Mutants of an antibody Fv designed against phosphoribosylglycinamide formyltransferase

The target is a bacterial phosphoribosylglycinamide formyltransferase, possibly a single domain of it.

Target sequence: MSIRTDIKTILAENDMSITNLAKLMTEASGKYYSQSNISQKLMRGTLKFEEAKLIGTLLGYELKYIRTKSYLN

Starting Fv, numbered sequentially along each chain: VH: QVQLQQSGPRLVRPSQTLSLTCAISGDSVSSRYVWWSWIRQSPSRGLEWLGRTYVYSPDLNYYAVSVKSRITVNPDTSRNQFTLQLNSVTPEDTALYYCARTSMGSGYGGGFAYWGQGTLVTVSS VL: QSALTQPASVSGSPGQSITISCTGTSSNIGGHYGVSWYQQHPDKAPKVLLYDVSKRASGVSSRFSGSKSGNTASLTISGLQAEDQADYHCSSGDSDGRVVFGGGTKLTVL

This is the structural model for those sequences.
Amino acid sequence: MSIRTDIKTILAENDMSITNLAKLMTEASGKYYSQSNISQKLMRGTLKFEEAKLIGTLLGYELKYIRTKSYLN
Amino acid sequence: QVQLQQSGPRLVRPSQTLSLTCAISGDSVSSRYVWWSWIRQSPSRGLEWLGRTYVYSPDLNYYAVSVKSRITVNPDTSRNQFTLQLNSVTPEDTALYYCARTSMGSGYGGGFAYWGQGTLVTVSS
Amino acid sequence: QSALTQPASVSGSPGQSITISCTGTSSNIGGHYGVSWYQQHPDKAPKVLLYDVSKRASGVSSRFSGSKSGNTASLTISGLQAEDQADYHCSSGDSDGRVVFGGGTKLTVL
Repeated sequence: MSIRTDIKTILAENDMSITNLAKLMTEASGKYYSQSNISQKLMRGTLKFEEAKLIGTLLGYELKYIRTKSYLN
Repeated sequence: QVQLQQSGPRLVRPSQTLSLTCAISGDSVSSRYVWWSWIRQSPSRGLEWLGRTYVYSPDLNYYAVSVKSRITVNPDTSRNQFTLQLNSVTPEDTALYYCARTSMGSGYGGGFAYWGQGTLVTVSS
Repeated sequence: QSALTQPASVSGSPGQSITISCTGTSSNIGGHYGVSWYQQHPDKAPKVLLYDVSKRASGVSSRFSGSKSGNTASLTISGLQAEDQADYHCSSGDSDGRVVFGGGTKLTVL
């Protein structure tokens, strides 16, 4: 799964447009985002980890590393 | 018909903690994409935004630089309210305190459409 | 000192138009953080008039309009009425994710 697909999935789950997401990210961070900025970052794979984390936080998600279990167990 | 009803003490002694409560009706403190804020007003400083909370992450709780070392704003989902705690108060914290609600994206940190009735807090010995 | 600068007072006669300014910096008014305007009558909470620079809140008369140019936002009240006599405040988001207010303007209707 790509970051683009994962972000689009959670946007759809929350009925959230990229236009509105950009407004929320701007308000929450103080850094300006536009619909075209976010769309291009998703298309080009240039979304920063901190930006993906902010998107998750706004929509009610958390990014985690989950330790894998040994396949012998 | 969102309504914000404030409660809390009107007199607080210097060095104590000021605690105010804003009870919400016609909406939920758990509404997504809503900022719950505290704002105060005094003759010397006018309106001053103090901080805000978002119920789904404390990482999005922002506070004014002037008070950030002393302030906490917390949602309370069980009582459908949110609170202000301002520690170590001085007479300079004497003001009329308001709670307020903003839908995210409505005006980038300034579209406070719903206000509480106000609580005049005096800090003196 | 308020982060945003407003005139302390303005006055006008019934039927006239008046403009109240709100000046900040590129980090707030001049950025992409929105501007809101509030009317406050004595002993009342502020009431939002405009948000996002020029959008009127529900139930607000079209006599109230807003704009900005560079680092200055403006509230214009046309067809001034006695009931418009009040304090007027501006606010903006900023580049740190915070909100800043102007010092307020007392409007007198003569």

All structures and binding outcomes below are computed predictions, and none has experimental support.

The heavy-chain p.Tyr33Leu + p.Arg52Leu + light-chain p.Ser95Tyr mutations compromise predicted affinity relative to the starting design, which remains the baseline. In the baseline, heavy-chain Tyr33 in CDR-H1 rests against target Met16, Leu24 and Leu59, whereas heavy-chain Arg52 in CDR-H2 and light-chain Ser95 in CDR-L3 only graze the target. The mutant cannot be placed reliably on the target. A smaller leucine may cover the hydrophobic patch less well, but the three effects cannot be separated.

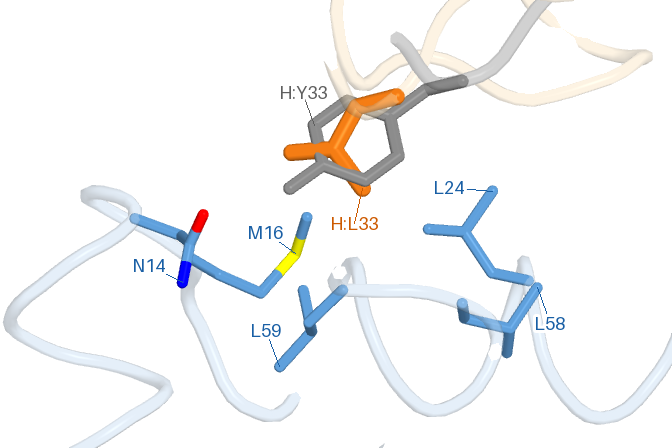
Heavy-chain p.Tyr33Leu is shown with the old side chain in gray, the new one in orange, and target residues including Met16, Leu24 and Leu59 in blue. Dashes in these pictures mark polar contacts in a single prediction; some don't hold up in repeat predictions, and the text doesn't count them.

Carrying heavy-chain p.Tyr33Trp + p.Gly105Arg + light-chain p.Ser95Asn, the binder is predicted to bind much like the baseline, which is retained. Heavy-chain Trp33 keeps the tyrosine's hydrophobic partners and adds target Leu58, while heavy-chain Arg32 gains a hydrogen bond to target Asn14. In CDR-H3, Arg105 loses the glycine's backbone hydrogen bond to target Glu27 and only brushes Asp15, Met16 and Leu24. Light-chain Asn95 stays peripheral. The gains and losses may cancel.

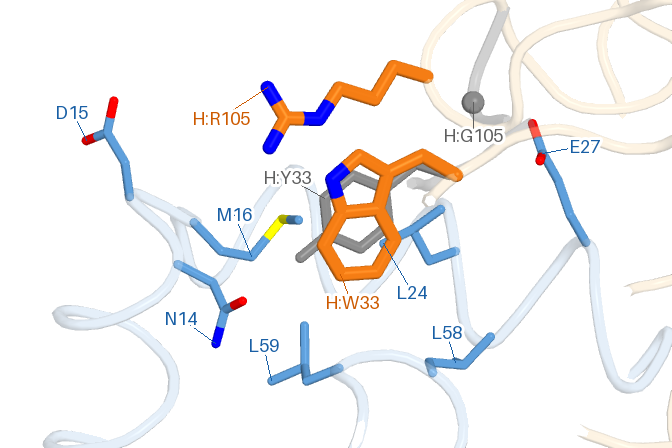
Heavy-chain p.Tyr33Trp + p.Gly105Arg are shown with target Asn14, Asp15, Met16, Leu24, Glu27, Leu58 and Leu59.

In terms of predicted binding, heavy-chain p.Tyr108Leu leaves the binder on par with the baseline and is not adopted. Tyr108 in CDR-H3 lies against target Thr26 and Glu27 and hydrogen-bonds to Glu27 through its backbone. Leucine keeps only the packing against Glu27, but heavy-chain Gly107 picks up a backbone bond to that residue, which may compensate.

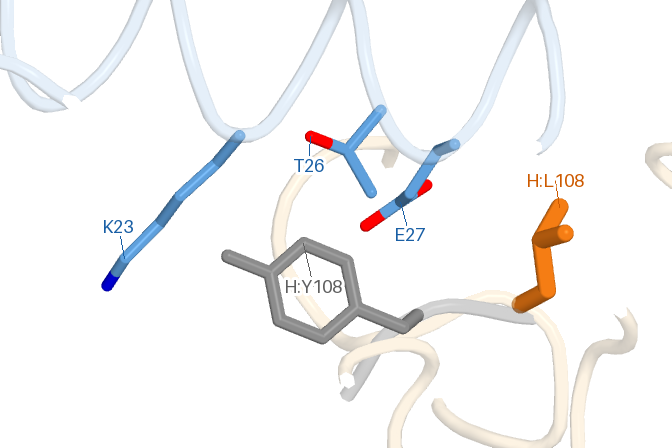
Heavy-chain p.Tyr108Leu is shown with target Lys23, Thr26 and Glu27.

If heavy-chain p.Tyr33Ile + p.Trp35Ile + p.Met104Asn are introduced, binding is expected to weaken greatly, so the baseline stands. Besides the hydrophobic contacts of Tyr33, the baseline has Trp35 in CDR-H1 hydrogen-bonding to target Glu27 and touching Ala28, and Met104 in CDR-H3 resting on target Leu24 and Leu58. No dependable complex emerges for the mutant. Shrinking two aromatics while putting a polar amide beside leucines plausibly removes too much nonpolar contact at once.

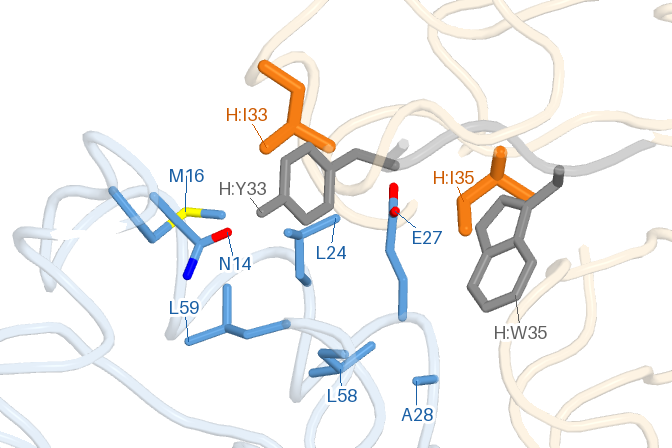
Heavy-chain p.Tyr33Ile + p.Trp35Ile are shown with target residues including Met16, Leu24, Glu27, Ala28 and Leu59.

Predicted affinity for the heavy-chain p.Arg52Tyr mutant goes down, and arginine is retained. Arg52 makes only marginal contact with target Glu27 and Ala28, yet the mutant has no well-defined binding mode, so direct contacts do not explain the result. A flexible, positively charged side chain may suit the surroundings of Glu27 better than a neutral ring.

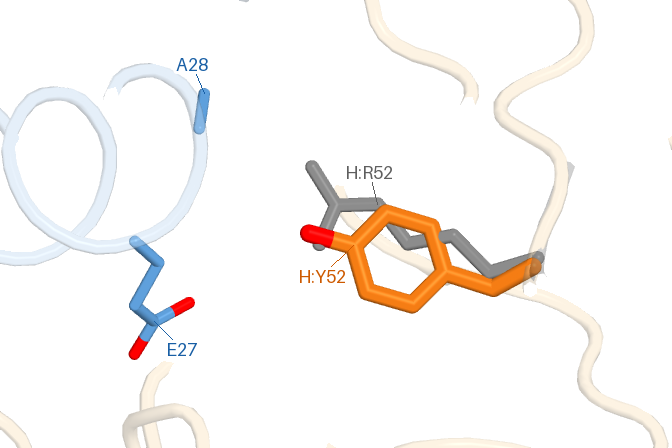
Heavy-chain p.Arg52Tyr is shown with target Glu27 and Ala28.

The heavy-chain p.Met104Gln + p.Gly107Leu + light-chain p.Tyr33Asp mutations severely compromise predicted affinity and are discarded. In the baseline, heavy-chain Met104 meets target Leu24 and Leu58, and heavy-chain Gly107 skims target Glu27. Light-chain Tyr33 in CDR-L1 covers target Thr26 and Gly30 and hydrogen-bonds to the Gly30 backbone. The mutant's placement is uncertain. Polar replacements at two packing positions could be responsible, as could added bulk in the glycine-rich CDR-H3.

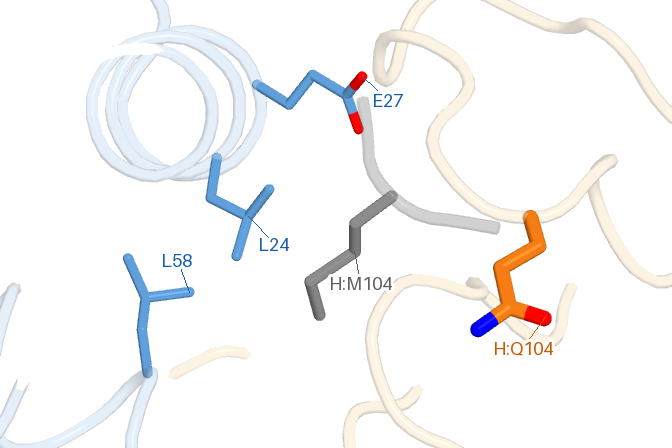
Heavy-chain p.Met104Gln is superimposed on the baseline pose beside target Leu24, Glu27 and Leu58.

Carrying heavy-chain p.Tyr108Phe, the binder is expected to bind about as well as the baseline, which stays in place. Phenylalanine preserves the packing against target Thr26 and Glu27 and reaches Lys23, although the backbone bond to Glu27 is no longer seen. Together with the leucine mutant, this suggests that neither the hydroxyl nor the ring is essential here.

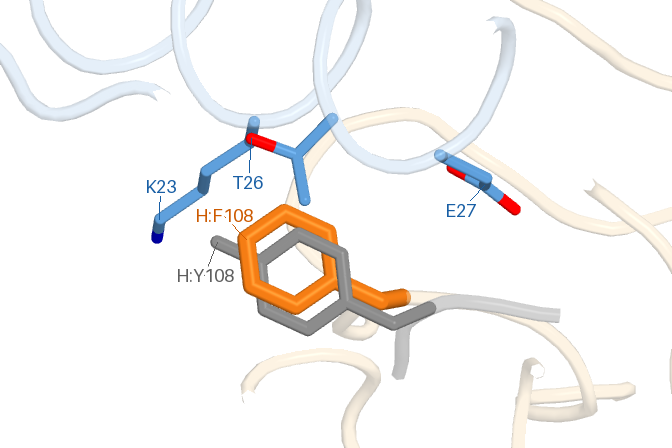
Heavy-chain p.Tyr108Phe is shown with target Lys23, Thr26 and Glu27.

In terms of predicted binding, heavy-chain p.Tyr54Trp makes the binder far superior, and this mutant becomes the baseline. Tyr54 in CDR-H2 hydrogen-bonds to the backbone of target Leu58, whereas tryptophan lies against the helical residues Thr57 and Leu58. Heavy-chain Arg32 gains a bond to the target Thr57 backbone, and heavy-chain framework Tyr62 gains contact with target Ser29. Heavy-chain Tyr33, Leu60 and Met104 lose their packing with target Leu59, Thr57 and Leu58, respectively. The broad indole probably suits this largely nonpolar surface well enough to outweigh those losses.

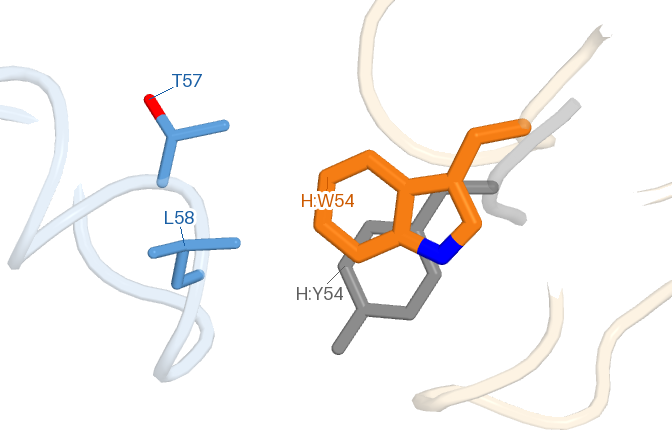
Heavy-chain p.Tyr54Trp is shown with target Thr57 and Leu58.

Introducing heavy-chain p.Trp35Leu + p.Tyr108Gly + light-chain p.Asp96Glu raises predicted affinity, and all three enter the baseline. Heavy-chain Leu35 gives up the tryptophan's bond to target Glu27 and its contact with Ala28. Heavy-chain Gly108 trades packing against target Thr26 and Glu27 for a backbone bond to Glu27, while light-chain residue 96 in CDR-L3 still just grazes target Gly30. Heavy-chain Arg32 and Tyr33 now press against target Leu58, with Tyr33 also bonding to its backbone. Heavy-chain Leu60 and Tyr62 lose interactions with target Ala28, as does light-chain Tyr33 with target Thr26. Smaller side chains may let the interface resettle, although no single mutation can be credited.

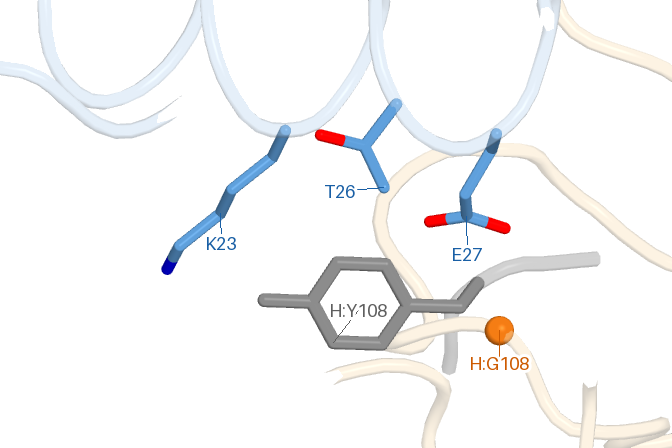
Heavy-chain p.Tyr108Gly is shown with target Lys23, Thr26 and Glu27.

If heavy-chain p.Met104Leu + p.Gly108Tyr + light-chain p.His32Tyr are introduced, binding is predicted to weaken sharply, and the baseline is kept. Heavy-chain Leu104 contacts target Glu27 and Ala28 as methionine does, and light-chain residue 32 in CDR-L1 still meets target Tyr32. Heavy-chain Tyr108 leans on target Glu27 and Gly30 but lacks the glycine's backbone bond. Heavy-chain Tyr33 also loses target Leu24, and heavy-chain Arg52 loses a bond that it makes to the target Glu27 backbone in this baseline. Disrupted hydrogen bonding around Glu27 is a plausible cause.

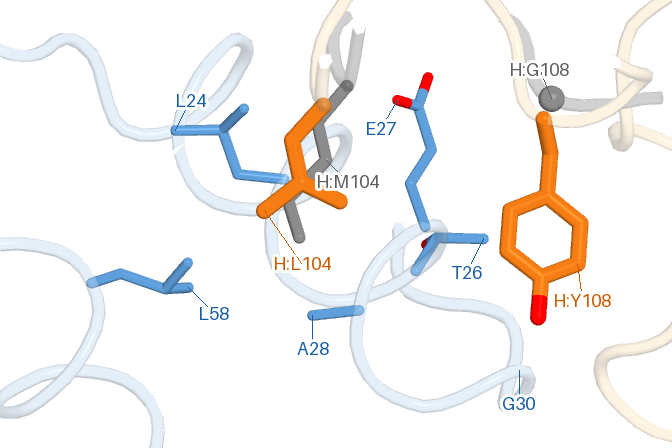
Heavy-chain p.Met104Leu + p.Gly108Tyr are shown with target residues including Glu27, Ala28 and Gly30.

Predicted affinity for the heavy-chain p.Tyr56Ile + p.Ser103His + light-chain p.His32Tyr + p.Ser95Asp mutant goes down, leaving the baseline unchanged. Heavy-chain Ile56 in CDR-H2 sits more closely against target Thr57 than tyrosine does. Heavy-chain residue 103 and light-chain residue 95 remain marginal near target Glu27 and Gly30, respectively, and light-chain residue 32 keeps its contact with target Tyr32. These local contacts explain little, but the bond from heavy-chain Arg52 to the target Glu27 backbone again disappears, which may contribute.

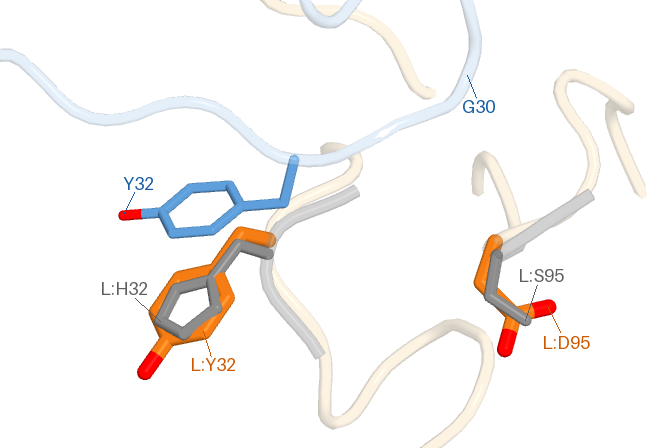
Light-chain p.His32Tyr + p.Ser95Asp are shown with target Gly30 and Tyr32.

Introducing heavy-chain p.Leu60His + p.Gly105Leu + p.Gly111Val + light-chain p.Glu96Asp raises computed affinity, and the mutant becomes the baseline. Heavy-chain His60 in CDR-H2 extends the leucine's contact with target Ser29 to Ala28. Heavy-chain Leu105 exchanges a backbone bond to target Glu27 for hydrophobic packing against Leu24, while heavy-chain residue 111 has no persistent target contact before or after. The restored light-chain Asp96 forms a backbone-to-backbone bond with target Gly30. Heavy-chain Tyr33 gains target Met16, and heavy-chain Gly109 replaces Gly107 in bonding to target Glu27. Fuller coverage of the hydrophobic patch, with Glu27 still engaged, may underlie the joint gain.

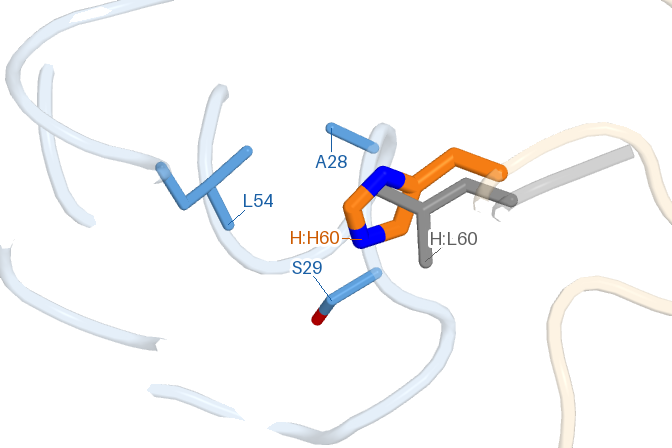
Heavy-chain p.Leu60His is shown with target Ala28, Ser29 and Leu54.

The heavy-chain p.Tyr56Leu + p.Gly107Ser + p.Gly110Thr mutations strongly compromise modelled affinity and are not carried forward. All three positions touch the target only lightly before and after: residue 56 at Thr57, residue 110 at Glu27, and residue 107 shifting from Glu27 to Lys23. Elsewhere, heavy-chain Arg32 loses its bond to the target Thr57 backbone, and heavy-chain Tyr33 loses target Met16. The effect appears indirect, perhaps because replacing glycines restricts the shape of CDR-H3.

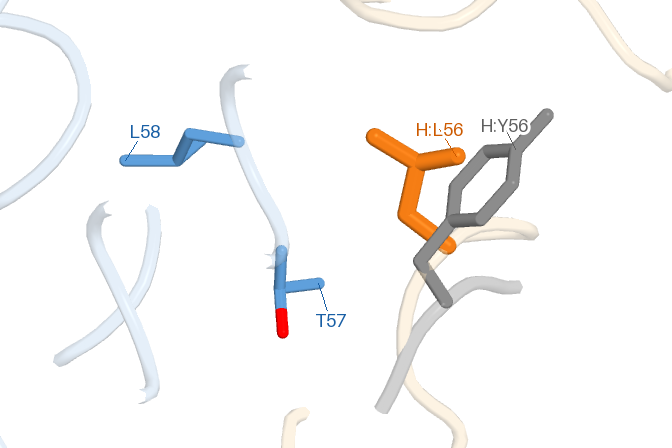
Heavy-chain p.Tyr56Leu is shown with target Thr57 and Leu58.

Carrying light-chain p.Ser95Leu, the binder is predicted to bind like the baseline, and serine is kept. Ser95 only brushes target Gly30, and leucine finds no stable partner on the target. The backbone bond between light-chain Asp96 and target Gly30 is lost without evident cost, suggesting that it contributes little.

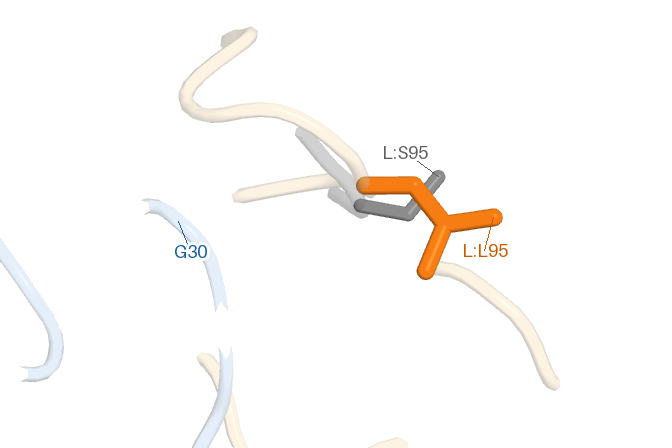
Light-chain p.Ser95Leu is shown with target Gly30.

In terms of predicted binding, light-chain p.Gly97His makes the binder inferior to the baseline and is not adopted. Where Gly97 in CDR-L3 scarcely reaches target Gly30, histidine hydrogen-bonds to the backbones of target Ser29 and Gly30 and lies against Gly30 and Lys31. However, heavy-chain Tyr33 loses target Met16, and light-chain Asp96 loses its bond to target Gly30. New contacts at this loop may come at the expense of a better fit at the hydrophobic patch.

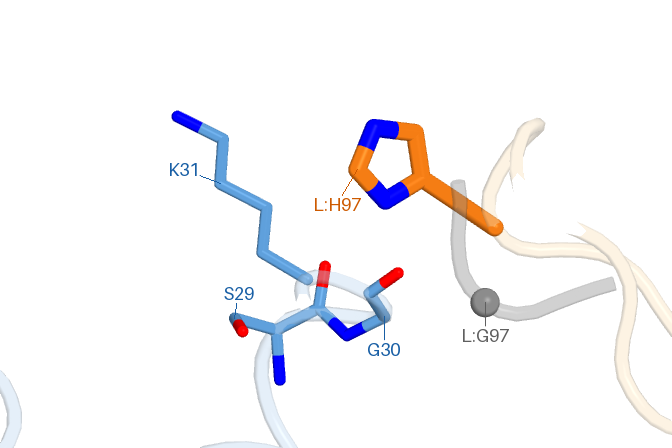
Light-chain p.Gly97His is shown with target Ser29, Gly30 and Lys31.

The best design overall carries heavy-chain p.Trp35Leu + p.Tyr54Trp + p.Leu60His + p.Gly105Leu + p.Tyr108Gly + p.Gly111Val with the starting light chain. It is predicted to bind far better than the starting design, and its interface is modelled with confidence.

Final Fv: VH: QVQLQQSGPRLVRPSQTLSLTCAISGDSVSSRYVLWSWIRQSPSRGLEWLGRTWVYSPDHNYYAVSVKSRITVNPDTSRNQFTLQLNSVTPEDTALYYCARTSMLSGGGGVFAYWGQGTLVTVSS VL: QSALTQPASVSGSPGQSITISCTGTSSNIGGHYGVSWYQQHPDKAPKVLLYDVSKRASGVSSRFSGSKSGNTASLTISGLQAEDQADYHCSSGDSDGRVVFGGGTKLTVL

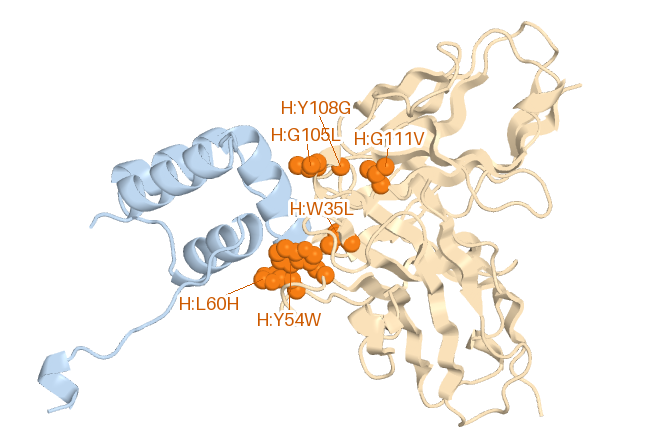
The final complex is shown with the target in pale blue, the binder in pale orange, and side chains that differ from the start as orange spheres.

The predictions favor a binder that covers the target's hydrophobic helical surface with aromatic and other nonpolar heavy-chain side chains. The clearest case is Trp54, the only improvement isolated by a single mutation, which ends up against target Ala28, Leu54, Thr57 and Leu58. A large aromatic at heavy-chain position 33 suits target Met16, Leu24 and Leu58, and heavy-chain Met104 and Leu105 add coverage of Leu24, although the evidence for these positions comes from combined mutations.

The favored polar contacts largely involve backbone atoms. Heavy-chain Arg52 bonds to the backbones of target Glu27 and Ala28, heavy-chain Arg32 to that of target Thr57, and heavy-chain Tyr62 to that of target Ser29. Heavy-chain Gly108 and Gly109 offer their own backbones to target Glu27, while light-chain His32 and Tyr33 meet the target loop at Tyr32 and Gly30.

The predictions argue against replacing heavy-chain Arg52, and against combinations that shrink heavy-chain Tyr33, make heavy-chain Met104 polar, or add side chains to heavy-chain glycines 107, 108 or 110. They also disfavor extra contacts at the edge of the interface when these come with a loss of hydrophobic packing.